Biochemist: What surface does this nanobody cover on its target, a hemerythrin-like domain-containing protein from Bacteroidota?

The target sequence is: MKKLNQPPHSTFKNVNEDRRKFMKNGLFLSSFAGIAGLSLLSGCEDEAGEDVAPPEDLMREHGVLNRILLIYDTCRIHLYNGDSFNVSVLNNSANIIRNFIEDYHEKLEENYLFPRFENANVLTDLVGILRKQHLAGRNVTARIIQLANINSLTEEENARQMIELLQSFNNMYRPHEAREDTVLFPALRKIVSRNEFYALGEDFEKKERELFGQDGFEGIVEKVAALEKQLGIYDLSQFTPQILTD

The starting nanobody is: QVQLQESGGGLVQPGSSLRLSCAASGFTFNYFKMHWVRQAPGKGPEWVSSINRNGDGTNYATSVKGRFSISRDNPSKTLYLQMNSLRPEDSAVYYCAAIPAYIEDNDPSHFAYRGQGTQVTVSS

This is the structural model for those sequences.
């Protein structure tokens, strides 16, 4: 019978003002703008003249991860509630995680970023945790891919396992990427020379082009948007709290 | 020990009505979307109708729309098909089938469970 825990009813806490202020004061904007003096409203990297900083590249790829974490939450809720959805969205999303996040983004961190912290003996406890979490995430993704098909998900036990996998993935990666964004990536400039810092950025861009072509990031973003549209979560306005909008 | 057992078929004249029933056990009935599928001799299965887990959304094949009505009673774990204005081309073995409600799919090859069927024959 129905023994699934219902999510608790929550009263929405009013944090939108803090989020809006955070976006305007933009810790990320200040870091990038301080280097080039450019606003995030502009794609004028050529006008600023120089290559994208390595943290900027990595953080926009975390944007892809964040959008897939929302897809995972949405699918988890549909599985939990018995709401109809096209289960191929899970397979397609998990393959983006495997191919773009785990096999590309995380390999950049593991092969180029983490060793520099380890050699400098800076933040090595954090890097050790991040490495272990990358391995755990790959195992979770492998299992998600294995179950993300109609035949597997017609078995109620497999759907139950999928709910747990999606929740575990999201619970790990939200704090994981937040710590990289706020602690690890800002510290990179302190452990490499200016020349090495920008050489890393060029290496990352070259690797992206080799693996995904000229418009690799933009192509991945388009694929994520299509998955969001299939689930009906692409329209951002639906996430506006009712209390604050009128 | 999942079971779907259809009943209510028979031999009737054109224009007659029949009501099919499908008794379900061994799974959580109200977590499943339910379907009727029919198969005439020498033909592949043909999807007939579906009903969502709560009974508030139904769909019909164009060949039966307006004549057939699907319903369900979740407390008794029973699916129904009311068939009115029967025609000779409605003659088939009728099966009930189930798929978890979270799967958006009507392909009969993907249904999790299917019954043994009940024969409906419409002839003069």

Structural biologist: It covers a patch of helices and adjoining loops, around target residues 78–87 and 150–159. Numbering runs sequentially along each chain, with no antibody scheme. All structures and binding outcomes here are computed predictions, not experimental measurements.

Initially, the binder's CDR3 lies against target L79, G82, F85, I150, L153, T154 and A159. CDR1 reaches target L79, Y80, G82 and E156, while R53 in CDR2 hydrogen-bonds to the backbone of target N81. Each variant is made from and compared with the best design so far, the baseline.

Biochemist: What does H110L do in the binder's CDR3?

Structural biologist: It ranks lower. Leucine rests against target I150 as histidine does, but binder A101 loses its contact with target G82, and binder D105 with I150. Binder E104 gains a hydrogen bond to the target's N86 backbone. Histidine may help hold the loop in position.

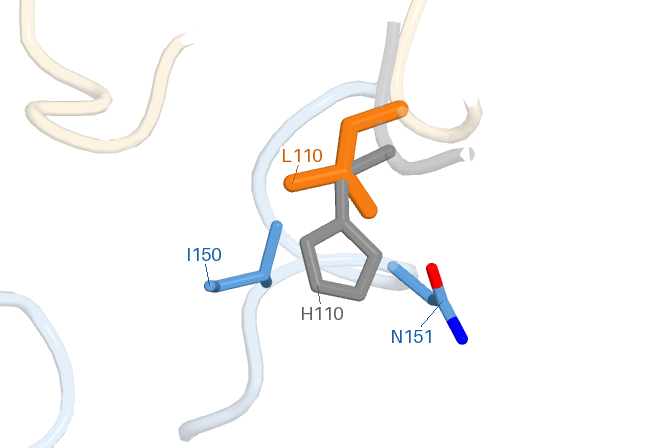
H110L, with the old side chain in gray, the new one in orange, and target I150 and N151 in blue. Throughout, dashed lines are the polar contacts of just the one model drawn; only those that persist from model to model count as bonds in the text.

Biochemist: And Y102W, also in CDR3?

Structural biologist: That variant ranks far lower. Tyrosine nestles among target L79, G82, F85, L153 and A159, pairs backbones with F85, and hydrogen-bonds to the L153 backbone. Tryptophan yields no reliable binding geometry here, so I can only infer that its larger ring fits less well.

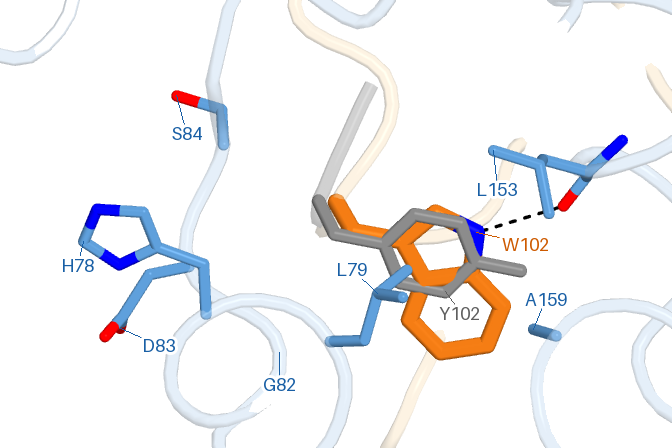
Y102W among target residues including L79, G82, L153 and A159.

Biochemist: What about D105Y together with H110L?

Structural biologist: The pair ranks far below the baseline. Both original CDR3 residues touch target I150, and the variant cannot be placed with confidence. H110L alone costs less, which suggests that the bulky tyrosine adds harm, at least in this combination.

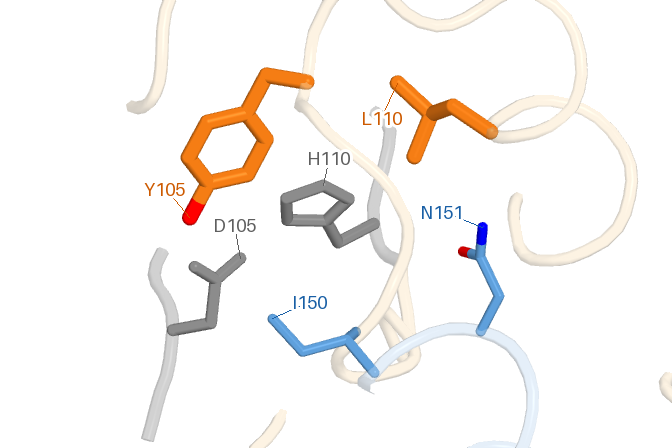
D105Y and H110L laid onto the baseline's pose, beside target I150 and N151.

Biochemist: How does Y102M fare?

Structural biologist: It ranks much lower, and its placement is uncertain. Methionine is hydrophobic, but lacks tyrosine's flat ring and hydroxyl. Hydrophobicity alone seems insufficient for the site between target L79, F85 and L153.

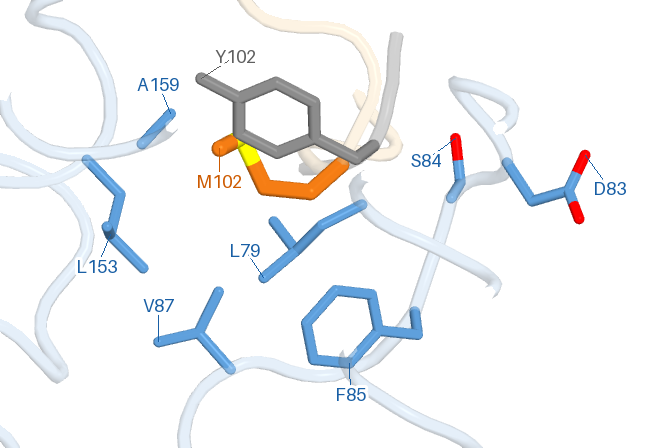
Y102M with target residues including L79, F85, L153 and A159.

Biochemist: What happens with P100I in CDR3?

Structural biologist: The ranking falls sharply. Proline sits against target T154, whereas the isoleucine variant has no dependable pose. Proline's ring restricts the backbone, which may shape the loop for the residues that follow.

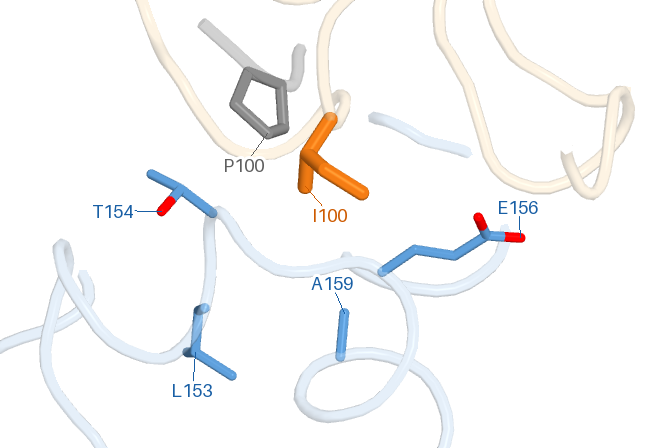
P100I near target L153, T154, E156 and A159.

Biochemist: And I103V, further along that loop?

Structural biologist: It ranks far lower. Isoleucine lies across target I150, L153 and T154. Valine is just one carbon smaller and may fail to span that largely nonpolar patch, though there is no trustworthy pose to confirm this.

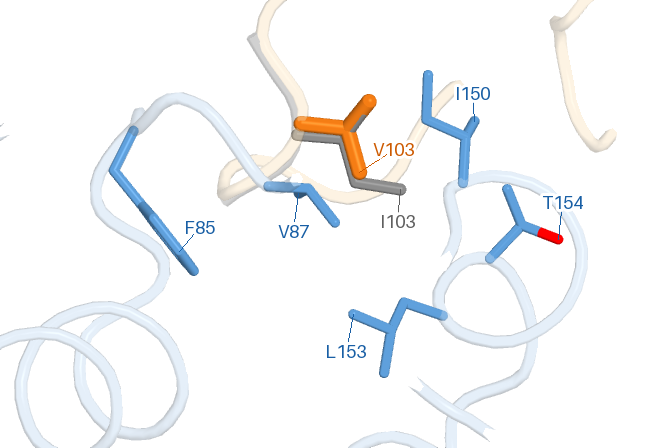
I103V with target F85, V87, I150, L153 and T154.

Biochemist: Next door, what does E104D do?

Structural biologist: It ranks about level, so the baseline stays. Either residue leans on target F85 and forms a backbone-to-backbone hydrogen bond with it. That bond uses no side-chain atoms, which probably explains why the shorter acid serves.

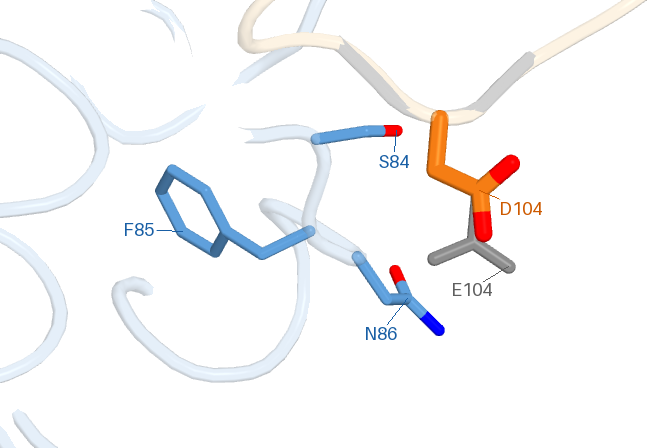
E104D beside target S84, F85 and N86.

Biochemist: How about P100E with D105M?

Structural biologist: Together they rank far lower. In the baseline, proline contacts target T154 and aspartate contacts target I150; the variant's contacts cannot be read reliably. Losing proline's rigidity is a plausible cause, but neither mutation is isolated.

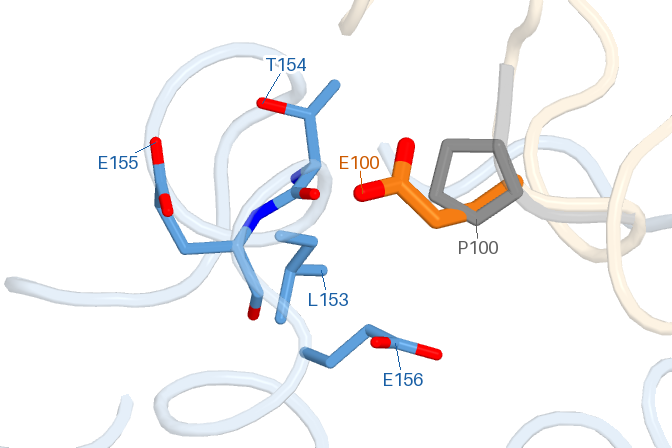
P100E laid onto the baseline's pose, near target L153, T154, E155 and E156.

Biochemist: What of G57R and T58K in CDR2?

Structural biologist: The ranking is essentially unchanged, and they are not kept. Neither position holds a lasting contact with the target before or after, so the added positive charges apparently find no partner.

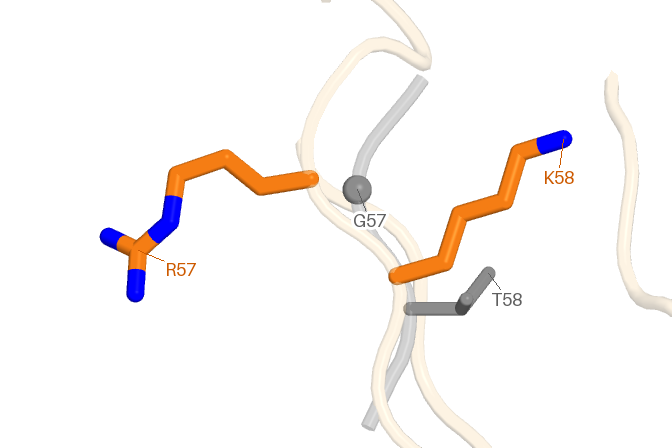
G57R and T58K, with no target residue close enough to draw.

Biochemist: In CDR1, what does Y31R do?

Structural biologist: It ranks higher and becomes the baseline. Arginine keeps tyrosine's hydrogen bonds to the backbone of target L79 and Y80, while giving up the contact with G82. Those contacts alone don't explain the gain. Perhaps a flexible, positively charged donor better suits backbone carbonyls near a helix end.

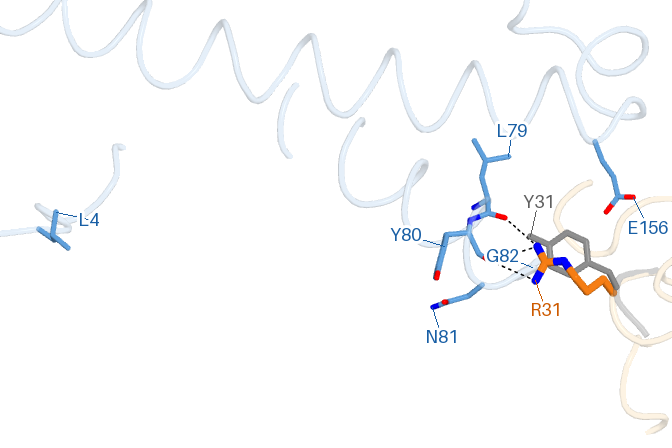
Y31R with target residues including L79, Y80, N81 and G82.

Biochemist: With R31 in place, what about A101N and Y102R?

Structural biologist: This variant ranks much lower. In the baseline, A101 touches target G82 and pairs backbones with target S84, while Y102 occupies its mostly nonpolar site. No convincing pose emerges after the mutations. Burying arginine's charge there could be costly, although asparagine may contribute too.

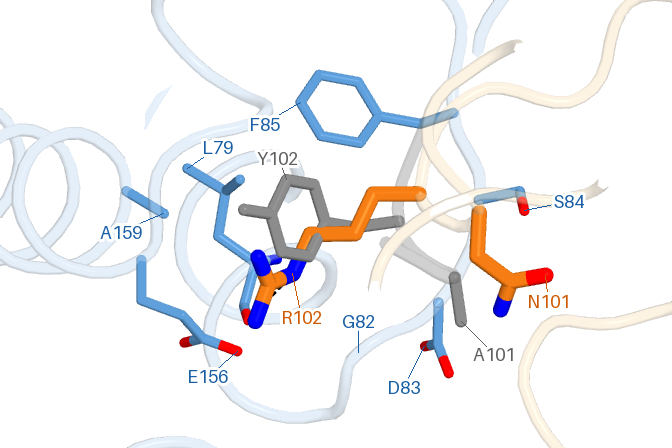
A101N and Y102R near target residues including L79, G82, S84 and F85.

Biochemist: And D105S?

Structural biologist: It ranks about the same and is not carried forward. Aspartate rests on target I150, whereas the smaller serine only grazes it, so that contact seems to contribute little.

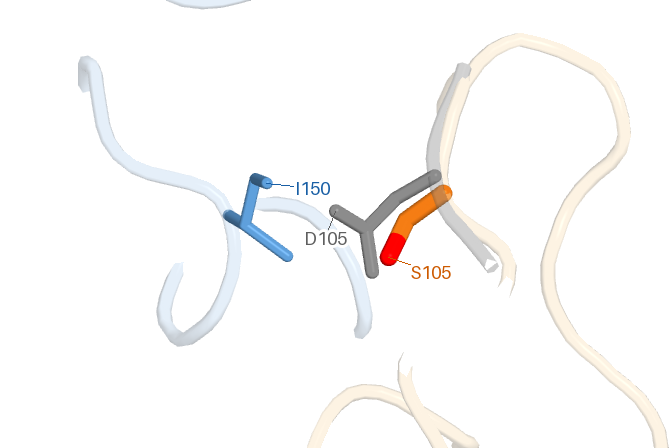
D105S beside target I150.

Biochemist: How does Y102W fare on the R31 baseline?

Structural biologist: It ranks lower. Tryptophan retains the hydrogen bonds to target F85 and L153 and the packing against L79 and A159, but trades packing on G82 and L153 for F85. Binder E104 loses its backbone bond to F85, while binder T28 gains a hydrogen bond to target E156. The larger ring appears to fit at some cost to its neighbors.

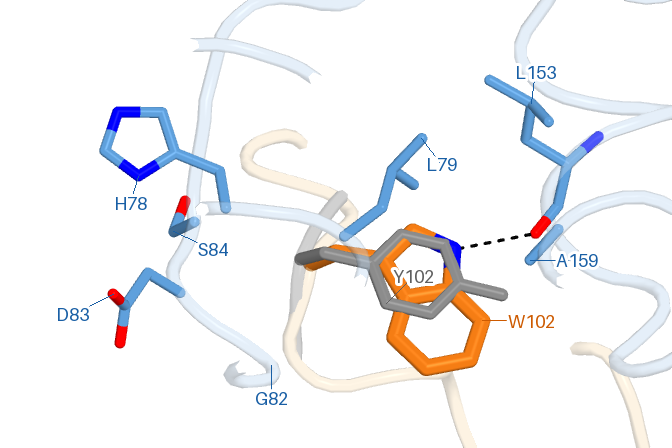
Y102W with target residues including L79, G82, L153 and A159.

Biochemist: Suppose Y102W comes with E104I?

Structural biologist: Then the design ranks far below the baseline. Tryptophan preserves tyrosine's hydrogen bonds but packs only against target L79 and A159. Isoleucine touches target S84, abandoning glutamate's packing and backbone bond with F85. Binder D105 also leaves target I150, although binder T28 gains hydrogen bonds to target E156. Comparison with Y102W alone suggests that E104I adds harm, perhaps because its branched side chain disturbs the loop.

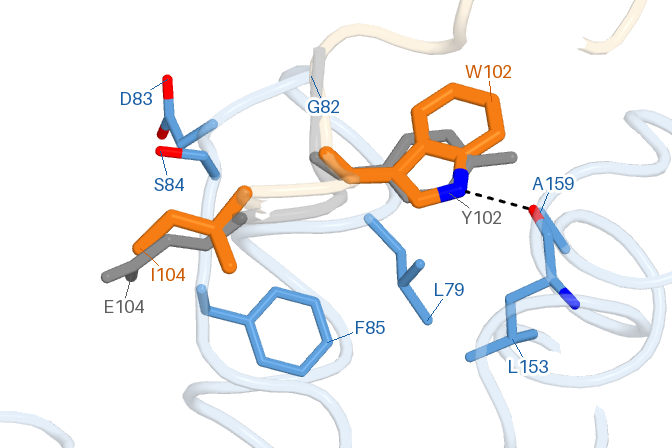
Y102W and E104I near target residues including L79, S84, F85 and A159.

Biochemist: Back in CDR1, what do F32Y and K33A do?

Structural biologist: They rank higher, and both join the baseline. Tyrosine keeps phenylalanine's packing against target E156 and adds a hydrogen bond to it, as suits a hydroxyl near a carboxylate. Position 33 makes no persistent target contact either way. Binder R31 also shifts a hydrogen bond from the backbone of target L79 to that of N81. The new E156 bond is a plausible explanation, but the mutations' effects cannot be separated.

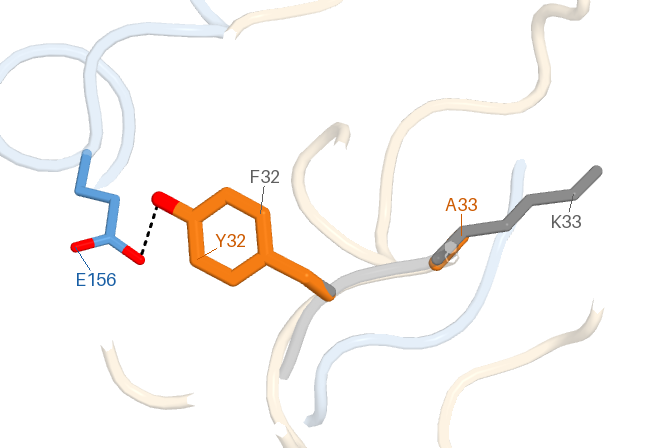
F32Y and K33A with target E156.

Biochemist: What about P100A on this baseline?

Structural biologist: Alanine ranks lower. It fails to maintain proline's contact with target T154, and binder Y32 stops packing against target E156. As with the other replacements here, both proline's shape and its backbone constraint may be missed.

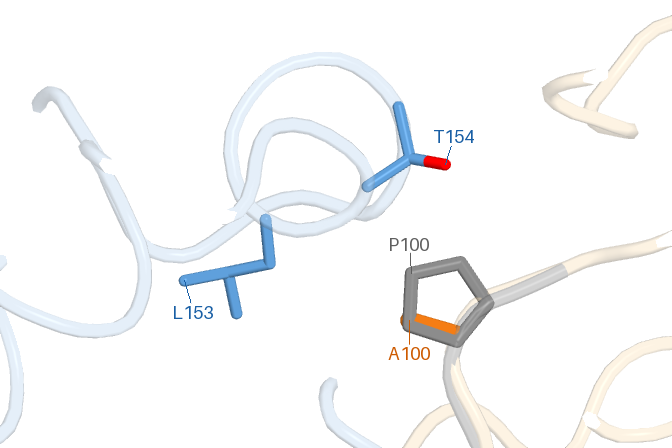
P100A beside target L153 and T154.

Biochemist: And A112K in CDR3?

Structural biologist: Lysine ranks higher and is kept. Alanine scarcely reaches target T154, whereas lysine hydrogen-bonds to its backbone and forms a salt bridge with target E155. Its length and positive tip probably let it engage this acidic edge.

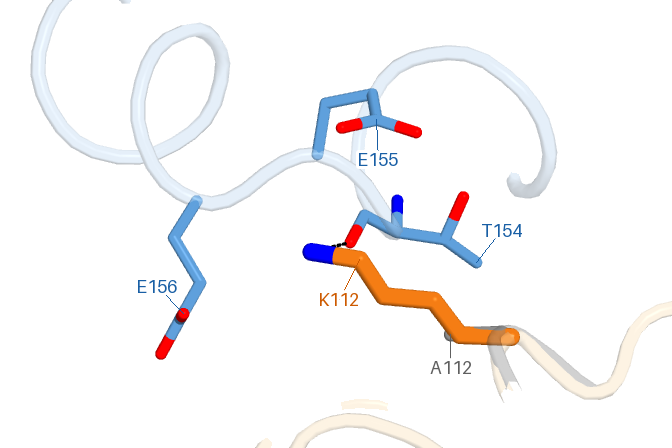
A112K with target T154, E155 and E156.

Biochemist: Which design is best overall?

Structural biologist: The one carrying Y31R, F32Y, K33A and A112K. It ranks far higher than the start, and its interface is predicted with confidence.

Its sequence is: QVQLQESGGGLVQPGSSLRLSCAASGFTFNRYAMHWVRQAPGKGPEWVSSINRNGDGTNYATSVKGRFSISRDNPSKTLYLQMNSLRPEDSAVYYCAAIPAYIEDNDPSHFKYRGQGTQVTVSS

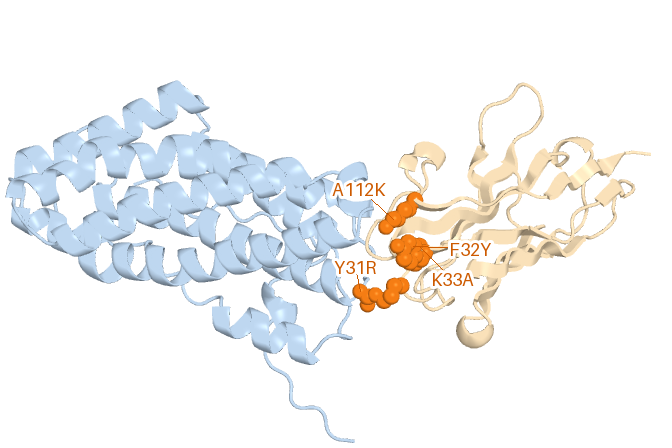
The whole final complex, with the target in pale blue, the binder in pale orange, and side chains that differ from the start as orange spheres.

Biochemist: So what does this target want from a binder?

Structural biologist: The predictions favor a closely fitted CDR3 core: proline at 100 against target T154, tyrosine at 102 among target L79, G82, L153 and A159, and isoleucine at 103 across target I150, L153 and T154. The backbones of binder 101, 102 and 104 bond to the target's S84–F85 stretch. Either acidic residue serves at binder 104, and histidine is preferred to leucine at 110.

Around that core, they favor hydrogen-bond donors: arginine at binder 31 for the target's Y80 and N81 backbone, lysine at 112 for target T154 and E155, and tyrosine at 32 for target E156, seen only alongside alanine at 33. Serine at binder 105, or positive charges at 57 and 58, make little difference.

The changes to avoid are replacing binder P100, shortening I103, or swapping Y102 for a larger ring or a flexible chain. In that core, even a conservative mutation can sharply weaken predicted binding.